# Nanobody substitutions against a Mycetocola reblochoni ABM domain-containing protein

Target, the ABM domain-containing protein (possibly a single domain of it): MTLLSILDIRVPPERVDDLVSRYVGDGVLEASGALTADLAVDDDGSGRVVVTAVWPDRDAYAAWEESPVRTRFAHAIAAAVEGEITASGRTLELVHRS

Starting nanobody (VHH), numbered sequentially along the chain: QVQLAESGGGLVQAGGSLRLSCAASGRTDSILRMGWFRQAPGKERDFVAGINLDDGSTYYADSVKGRFTITRDNYKNTLYLQMDSLKPEDTAVYYCKGLVDGGRGGDLSHVWGQGTLVTVSS

All structures and outcomes here were computed predictions about the binding interface, not measurements.

## Trial 1: leucine 108 to methionine

The nanobody's Leu108, in CDR3, rested against the target's Ile85, Thr86 and Ala87, with a backbone-to-backbone hydrogen bond to Ala87. Methionine was predicted to be harmless but no better, and was not kept. It preserved those contacts and reached the target's helical Ala74 and Ile77, suggesting that either flexible, nonpolar side chain fitted here.

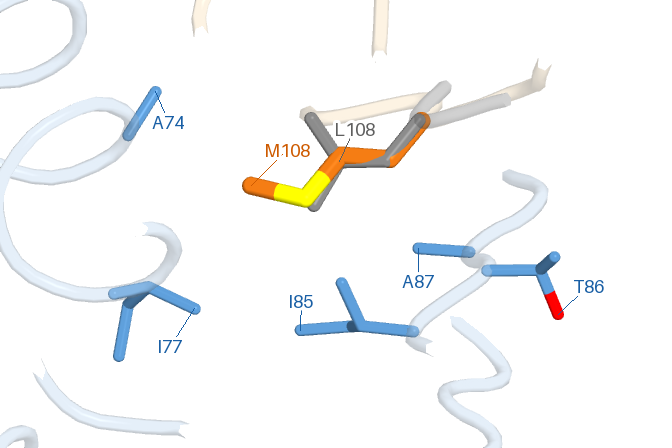
Leucine 108 to methionine beside target Ala74, Ile77 and Ile85 to Ala87, with the old side chain gray, the new one orange and target residues blue. Throughout, dashed lines are the polar contacts of just the one model drawn; a bond that most other predictions lack is treated as absent in the text.

## Trial 2: aspartate 101 to glutamate

Asp101, in CDR3, formed a salt bridge with the target's Arg70. With glutamate, the modelled interface deteriorated. The bridge survived and Glu101 met target Ala74, but the nanobody's Leu99 and His110 lost their packing against Ala78 and Glu84, respectively. Accommodating the longer acid may have shifted the loop.

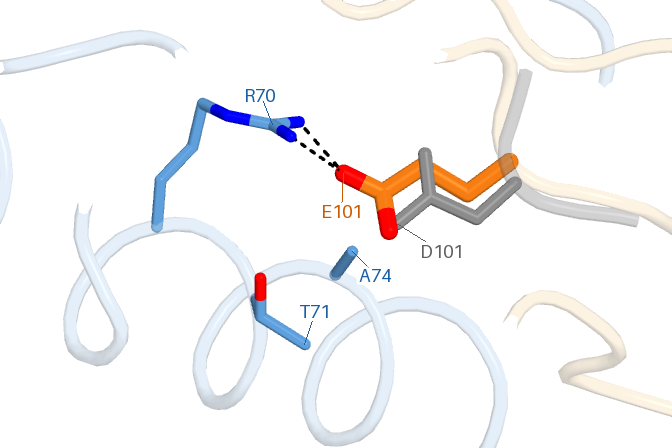
Aspartate 101 to glutamate, with target Arg70, Thr71 and Ala74.

## Trial 3: glycine 105 to histidine

Gly105, in CDR3, hydrogen-bonded through its backbone to the target's Glu65. Histidine was computed to be favorable, and this variant became the working design. His105 kept the bond and lay against Gly89, Arg90 and Thr91 on a target strand. Its ring probably covered surface that glycine, having no side chain, left unused.

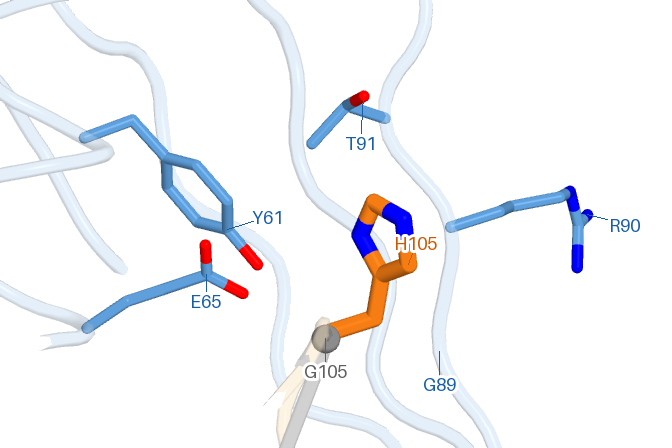
Glycine 105 to histidine, with target Tyr61, Glu65 and Gly89 to Thr91.

## Trial 4: aspartate 107 to methionine

Asp107, in CDR3, made a hydrogen bond to the backbone of the target's Gly89. Methionine was predicted to be very harmful, and the nanobody could no longer be placed reliably. A nonpolar side chain was presumably a poor replacement for a carboxylate that satisfied an exposed backbone group.

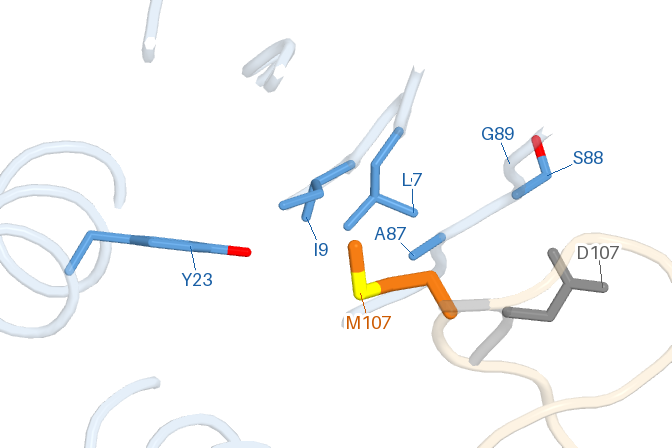
Aspartate 107 to methionine, overlaid on the earlier pose, near target Leu7, Ile9, Tyr23 and Ala87 to Gly89.

## Trial 5: leucine 108 to methionine

This substitution recurred with His105 now present, and Leu108 still touching target Ile85, Thr86 and Ala87. The modelled interface was essentially unchanged, so leucine stayed. Met108 retained those contacts and the backbone bond while adding Ala74, again suggesting that the residues were nearly interchangeable.

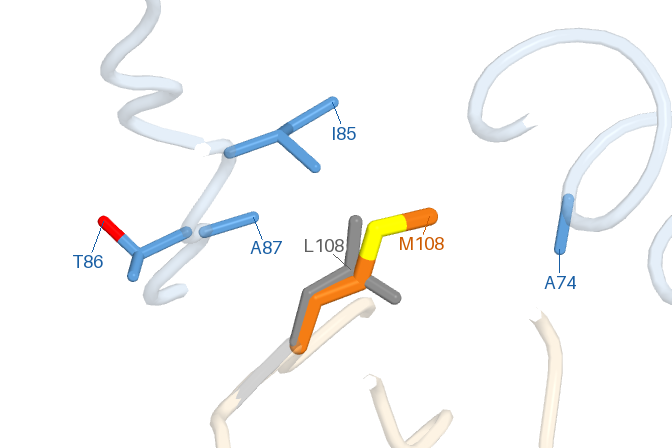
Leucine 108 to methionine, with target Ala74 and Ile85 to Ala87.

## Trial 6: aspartate 107 to threonine

Threonine replaced the aspartate that bonded to the target's Gly89 backbone. The substitution was computed to be unfavorable. Thr107 only grazed Ala87, Ser88 and Gly89, and new hydrogen bonds from the nanobody's His105 and His110 did not compensate. Polarity alone seemed insufficient without aspartate's reach or charge.

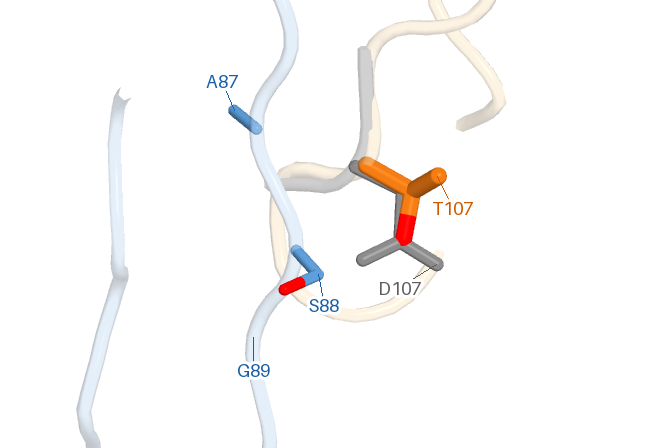
Aspartate 107 to threonine, with target Ala87, Ser88 and Gly89.

## Trial 7: aspartate 101 to asparagine

Asp101, still paired with the target's Arg70, was exchanged for its neutral counterpart. This was predicted to be harmful. Asn101 lost the salt bridge and merely brushed target Ala74, so it apparently gave up an interaction without supplying another.

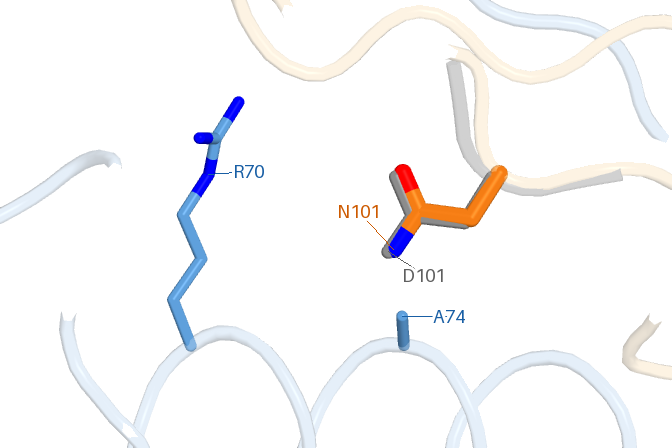
Aspartate 101 to asparagine, with target Arg70 and Ala74.

## Trial 8: aspartate 107 to serine and leucine 108 to threonine

These CDR3 neighbors gripped the target together, Asp107 at Gly89 and Leu108 along Ile85 to Ala87. The modelled interface deteriorated sharply, leaving no dependable binding pose. Small hydroxyl-bearing residues may have sacrificed both the hydrogen bond and the nonpolar packing, though their separate effects were unknown.

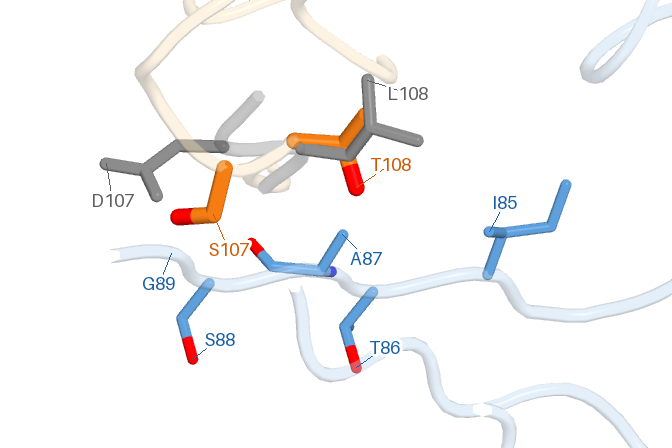
Aspartate 107 to serine and leucine 108 to threonine, overlaid on the earlier pose, with target Ile85 to Gly89.

## Trial 9: leucine 108 to tryptophan

Leu108, lying along target Ile85 to Ala87, was replaced with a large aromatic residue. The result was computed to be unfavorable. Trp108 kept the backbone bond and reached Ala74, Ile77 and Ala78, but left Thr86, while the nanobody's His110 stopped packing against Glu84. The rigid ring was probably too bulky to fit without disturbing its neighbors.

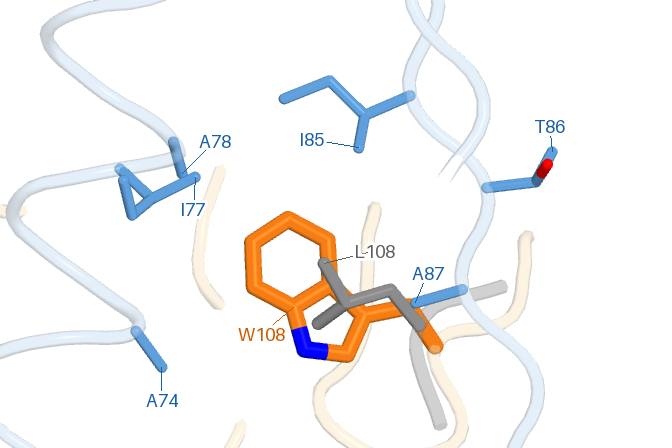
Leucine 108 to tryptophan, with target Ala74, Ile77, Ala78 and Ile85 to Ala87.

## Trial 10: leucine 108 to methionine and histidine 110 to asparagine

Leu108 touched target Ile85 to Ala87, while His110, also in CDR3, leaned on Glu84 and hydrogen-bonded to the Ile85 backbone. The modelled interface improved, and both substitutions joined His105 in the working design.

Met108 contacted Ala74 and Ala87 and kept its backbone bond. Asn110 reproduced histidine's contacts, and His105 gained a hydrogen bond to target Tyr61. Methionine alone had been neutral in trial 5, which pointed to asparagine or to the combination. A compact amide may have suited the Ile85 backbone, but the contacts did not clearly explain the gain.

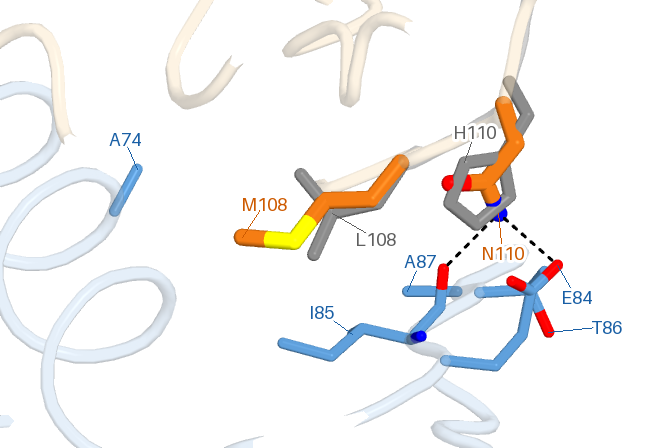
Leucine 108 to methionine and histidine 110 to asparagine, with target Ala74 and Glu84 to Ala87.

## Trial 11: leucine 32 to aspartate

Leu32, in CDR1, nestled against Ala74, His75 and Ala78 on a target helix. Aspartate was computed to be strongly unfavorable, and the predicted placement became unreliable. Burying a charge against this largely nonpolar patch was likely costly.

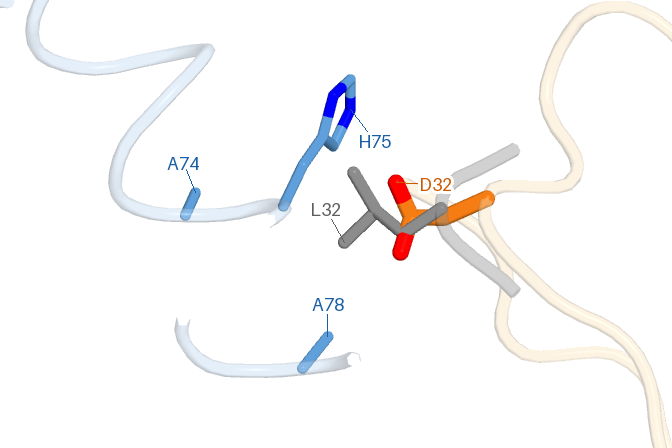
Leucine 32 to aspartate, with target Ala74, His75 and Ala78.

## Trial 12: arginine 33 to glutamate

Arg33, in CDR1, hydrogen-bonded to the backbone of target Ala78, Val81 and Gly83. Reversing its charge was predicted to be roughly neutral, and arginine was retained. Glu33 touched Ala78 and Gly83 and bonded to the backbone at Ala79 and Gly83. The nanobody's Asn52 and Lys97 gained bonds to the target backbone, while Lys97 lost its salt bridge with Glu84 and Asn110 its bond to Ile85. These gains and losses may have balanced out.

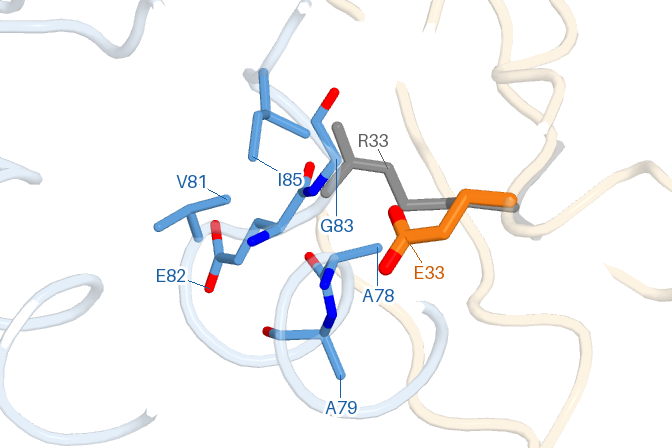
Arginine 33 to glutamate, with target Ala78, Ala79, Val81 to Gly83 and Ile85.

## Trial 13: isoleucine 31 to threonine

Ile31, in CDR1, had only a glancing contact with the target's His75. Threonine was predicted to be harmful. Thr31 remained just as marginal and Met108 gained contact with target Ile85, so the contacts did not account for the decline.

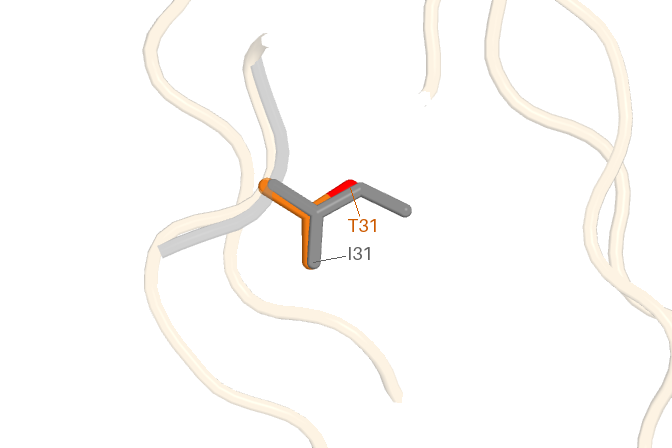
Isoleucine 31 to threonine, with no target residue close enough to be drawn.

## Trial 14: leucine 32 to isoleucine and methionine 108 to leucine

Leu32 covered target Ala74, His75 and Ala78, and Met108 touched Ala74 and Ala87. With both substitutions, the modelled interface deteriorated. Ile32 reached only His75, while Leu108 resumed its contacts along Ile85 to Ala87. The nanobody's Asp101 traded its Arg70 salt bridge for a hydrogen bond to His75, Lys97 lost Glu84, and Leu99 lost Ala78. Isoleucine's branching near the backbone may have fitted the helix poorly, but neither substitution was isolated in this background.

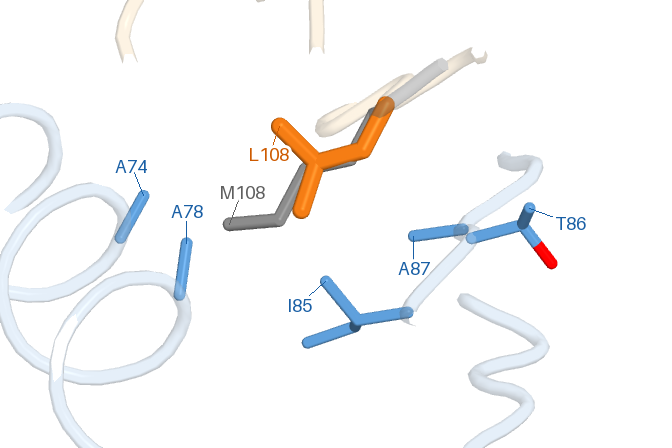
Methionine 108 to leucine, with target Ala74, Ala78 and Ile85 to Ala87.

## Trial 15: leucine 32 to lysine

Lysine took the place of Leu32 against target Ala74, His75 and Ala78. It was predicted to be severely harmful, and no trustworthy arrangement of the complex emerged. Together with the aspartate result, this suggested that the patch rejected either charge.

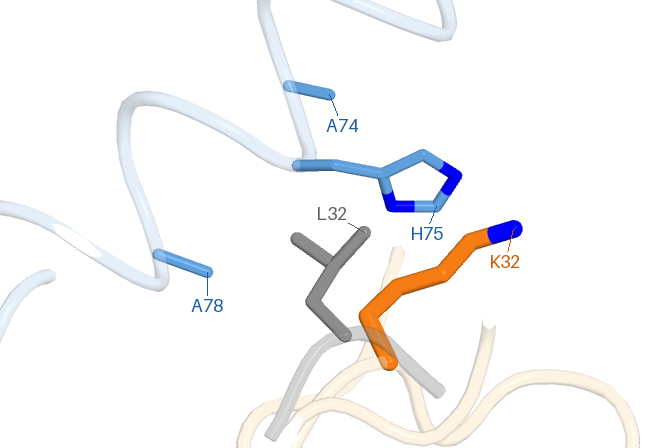
Leucine 32 to lysine, with target Ala74, His75 and Ala78.

## Trial 16: leucine 32 to aspartate and glycine 103 to asparagine

Leu32 sat on the same helical patch, while Gly103, in CDR3, skimmed the target's Glu65 and Arg70. The pair was computed to be highly unfavorable, with the binding pose left uncertain. Asp32 alone had behaved similarly, so the trial revealed little about Asn103 beyond its failure to offset that loss.

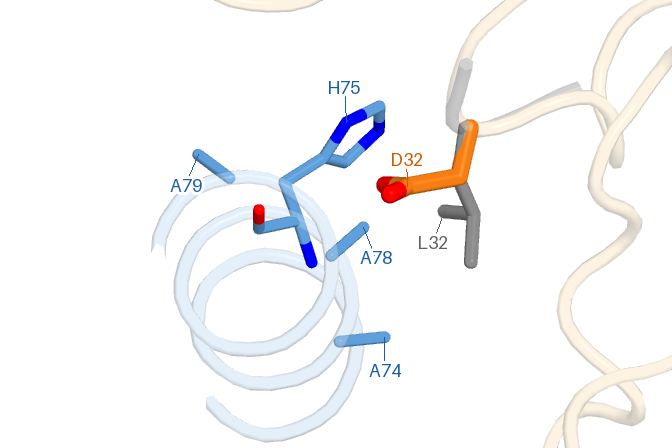
Leucine 32 to aspartate, overlaid on the earlier pose, with target Ala74, His75, Ala78 and Ala79.

## Trial 17: aspartate 101 to phenylalanine

Asp101 still held its salt bridge with the target's Arg70. With phenylalanine the modelled interface improved, and the substitution entered the working design. Phe101 gave up the bridge and settled against Arg70 and Ala74. An aromatic ring can cover arginine's aliphatic stem or stack with its charged head, and such packing plausibly repaid the lost ion pair, as asparagine could not.

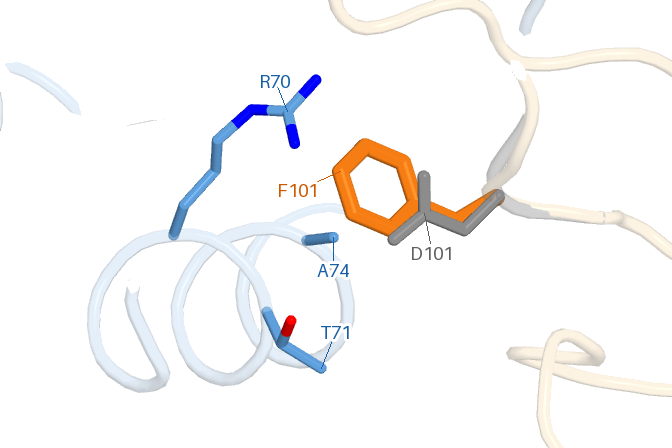
Aspartate 101 to phenylalanine, with target Arg70, Thr71 and Ala74.

## The final design

The best design overall carried Phe101, His105, Met108 and Asn110, all in CDR3. Its interface was confidently modelled and predicted to be far better than the starting one.

Final sequence: QVQLAESGGGLVQAGGSLRLSCAASGRTDSILRMGWFRQAPGKERDFVAGINLDDGSTYYADSVKGRFTITRDNYKNTLYLQMDSLKPEDTAVYYCKGLVFGGRHGDMSNVWGQGTLVTVSS

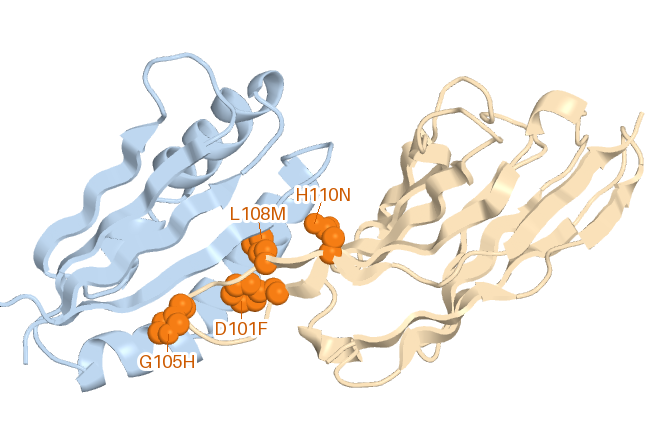
The final complex, with the target pale blue, the nanobody pale orange and the side chains that differ from the start as orange spheres.

## What the predictions favored

Against the target's helical surface, the predictions favored nonpolar packing: nanobody Leu32 on Ala74, His75 and Ala78, and Phe101 on Arg70 and Ala74. Either charge at position 32 was very damaging. At 101, aspartate was preferred to glutamate or asparagine, and phenylalanine to aspartate. Ile31 was better kept than changed to threonine, whereas position 33 accepted arginine or glutamate.

Along the target's Ile85 to Thr91 stretch, they favored hydrogen bonds to the backbone supported by well-fitting side chains. That meant histidine at nanobody position 105 to cover Gly89 to Thr91, aspartate at 107 to bond to Gly89, and leucine or methionine at 108 beside Ala87. Asn110, bonded to Ile85, was favored in combination with Met108. The nanobody's Lys97, Leu99, Asn52 and Asp54 also contributed contacts but were never varied. The substitutions to avoid in this stretch were methionine or threonine at 107, bulky tryptophan at 108, and small polar residues at both positions together.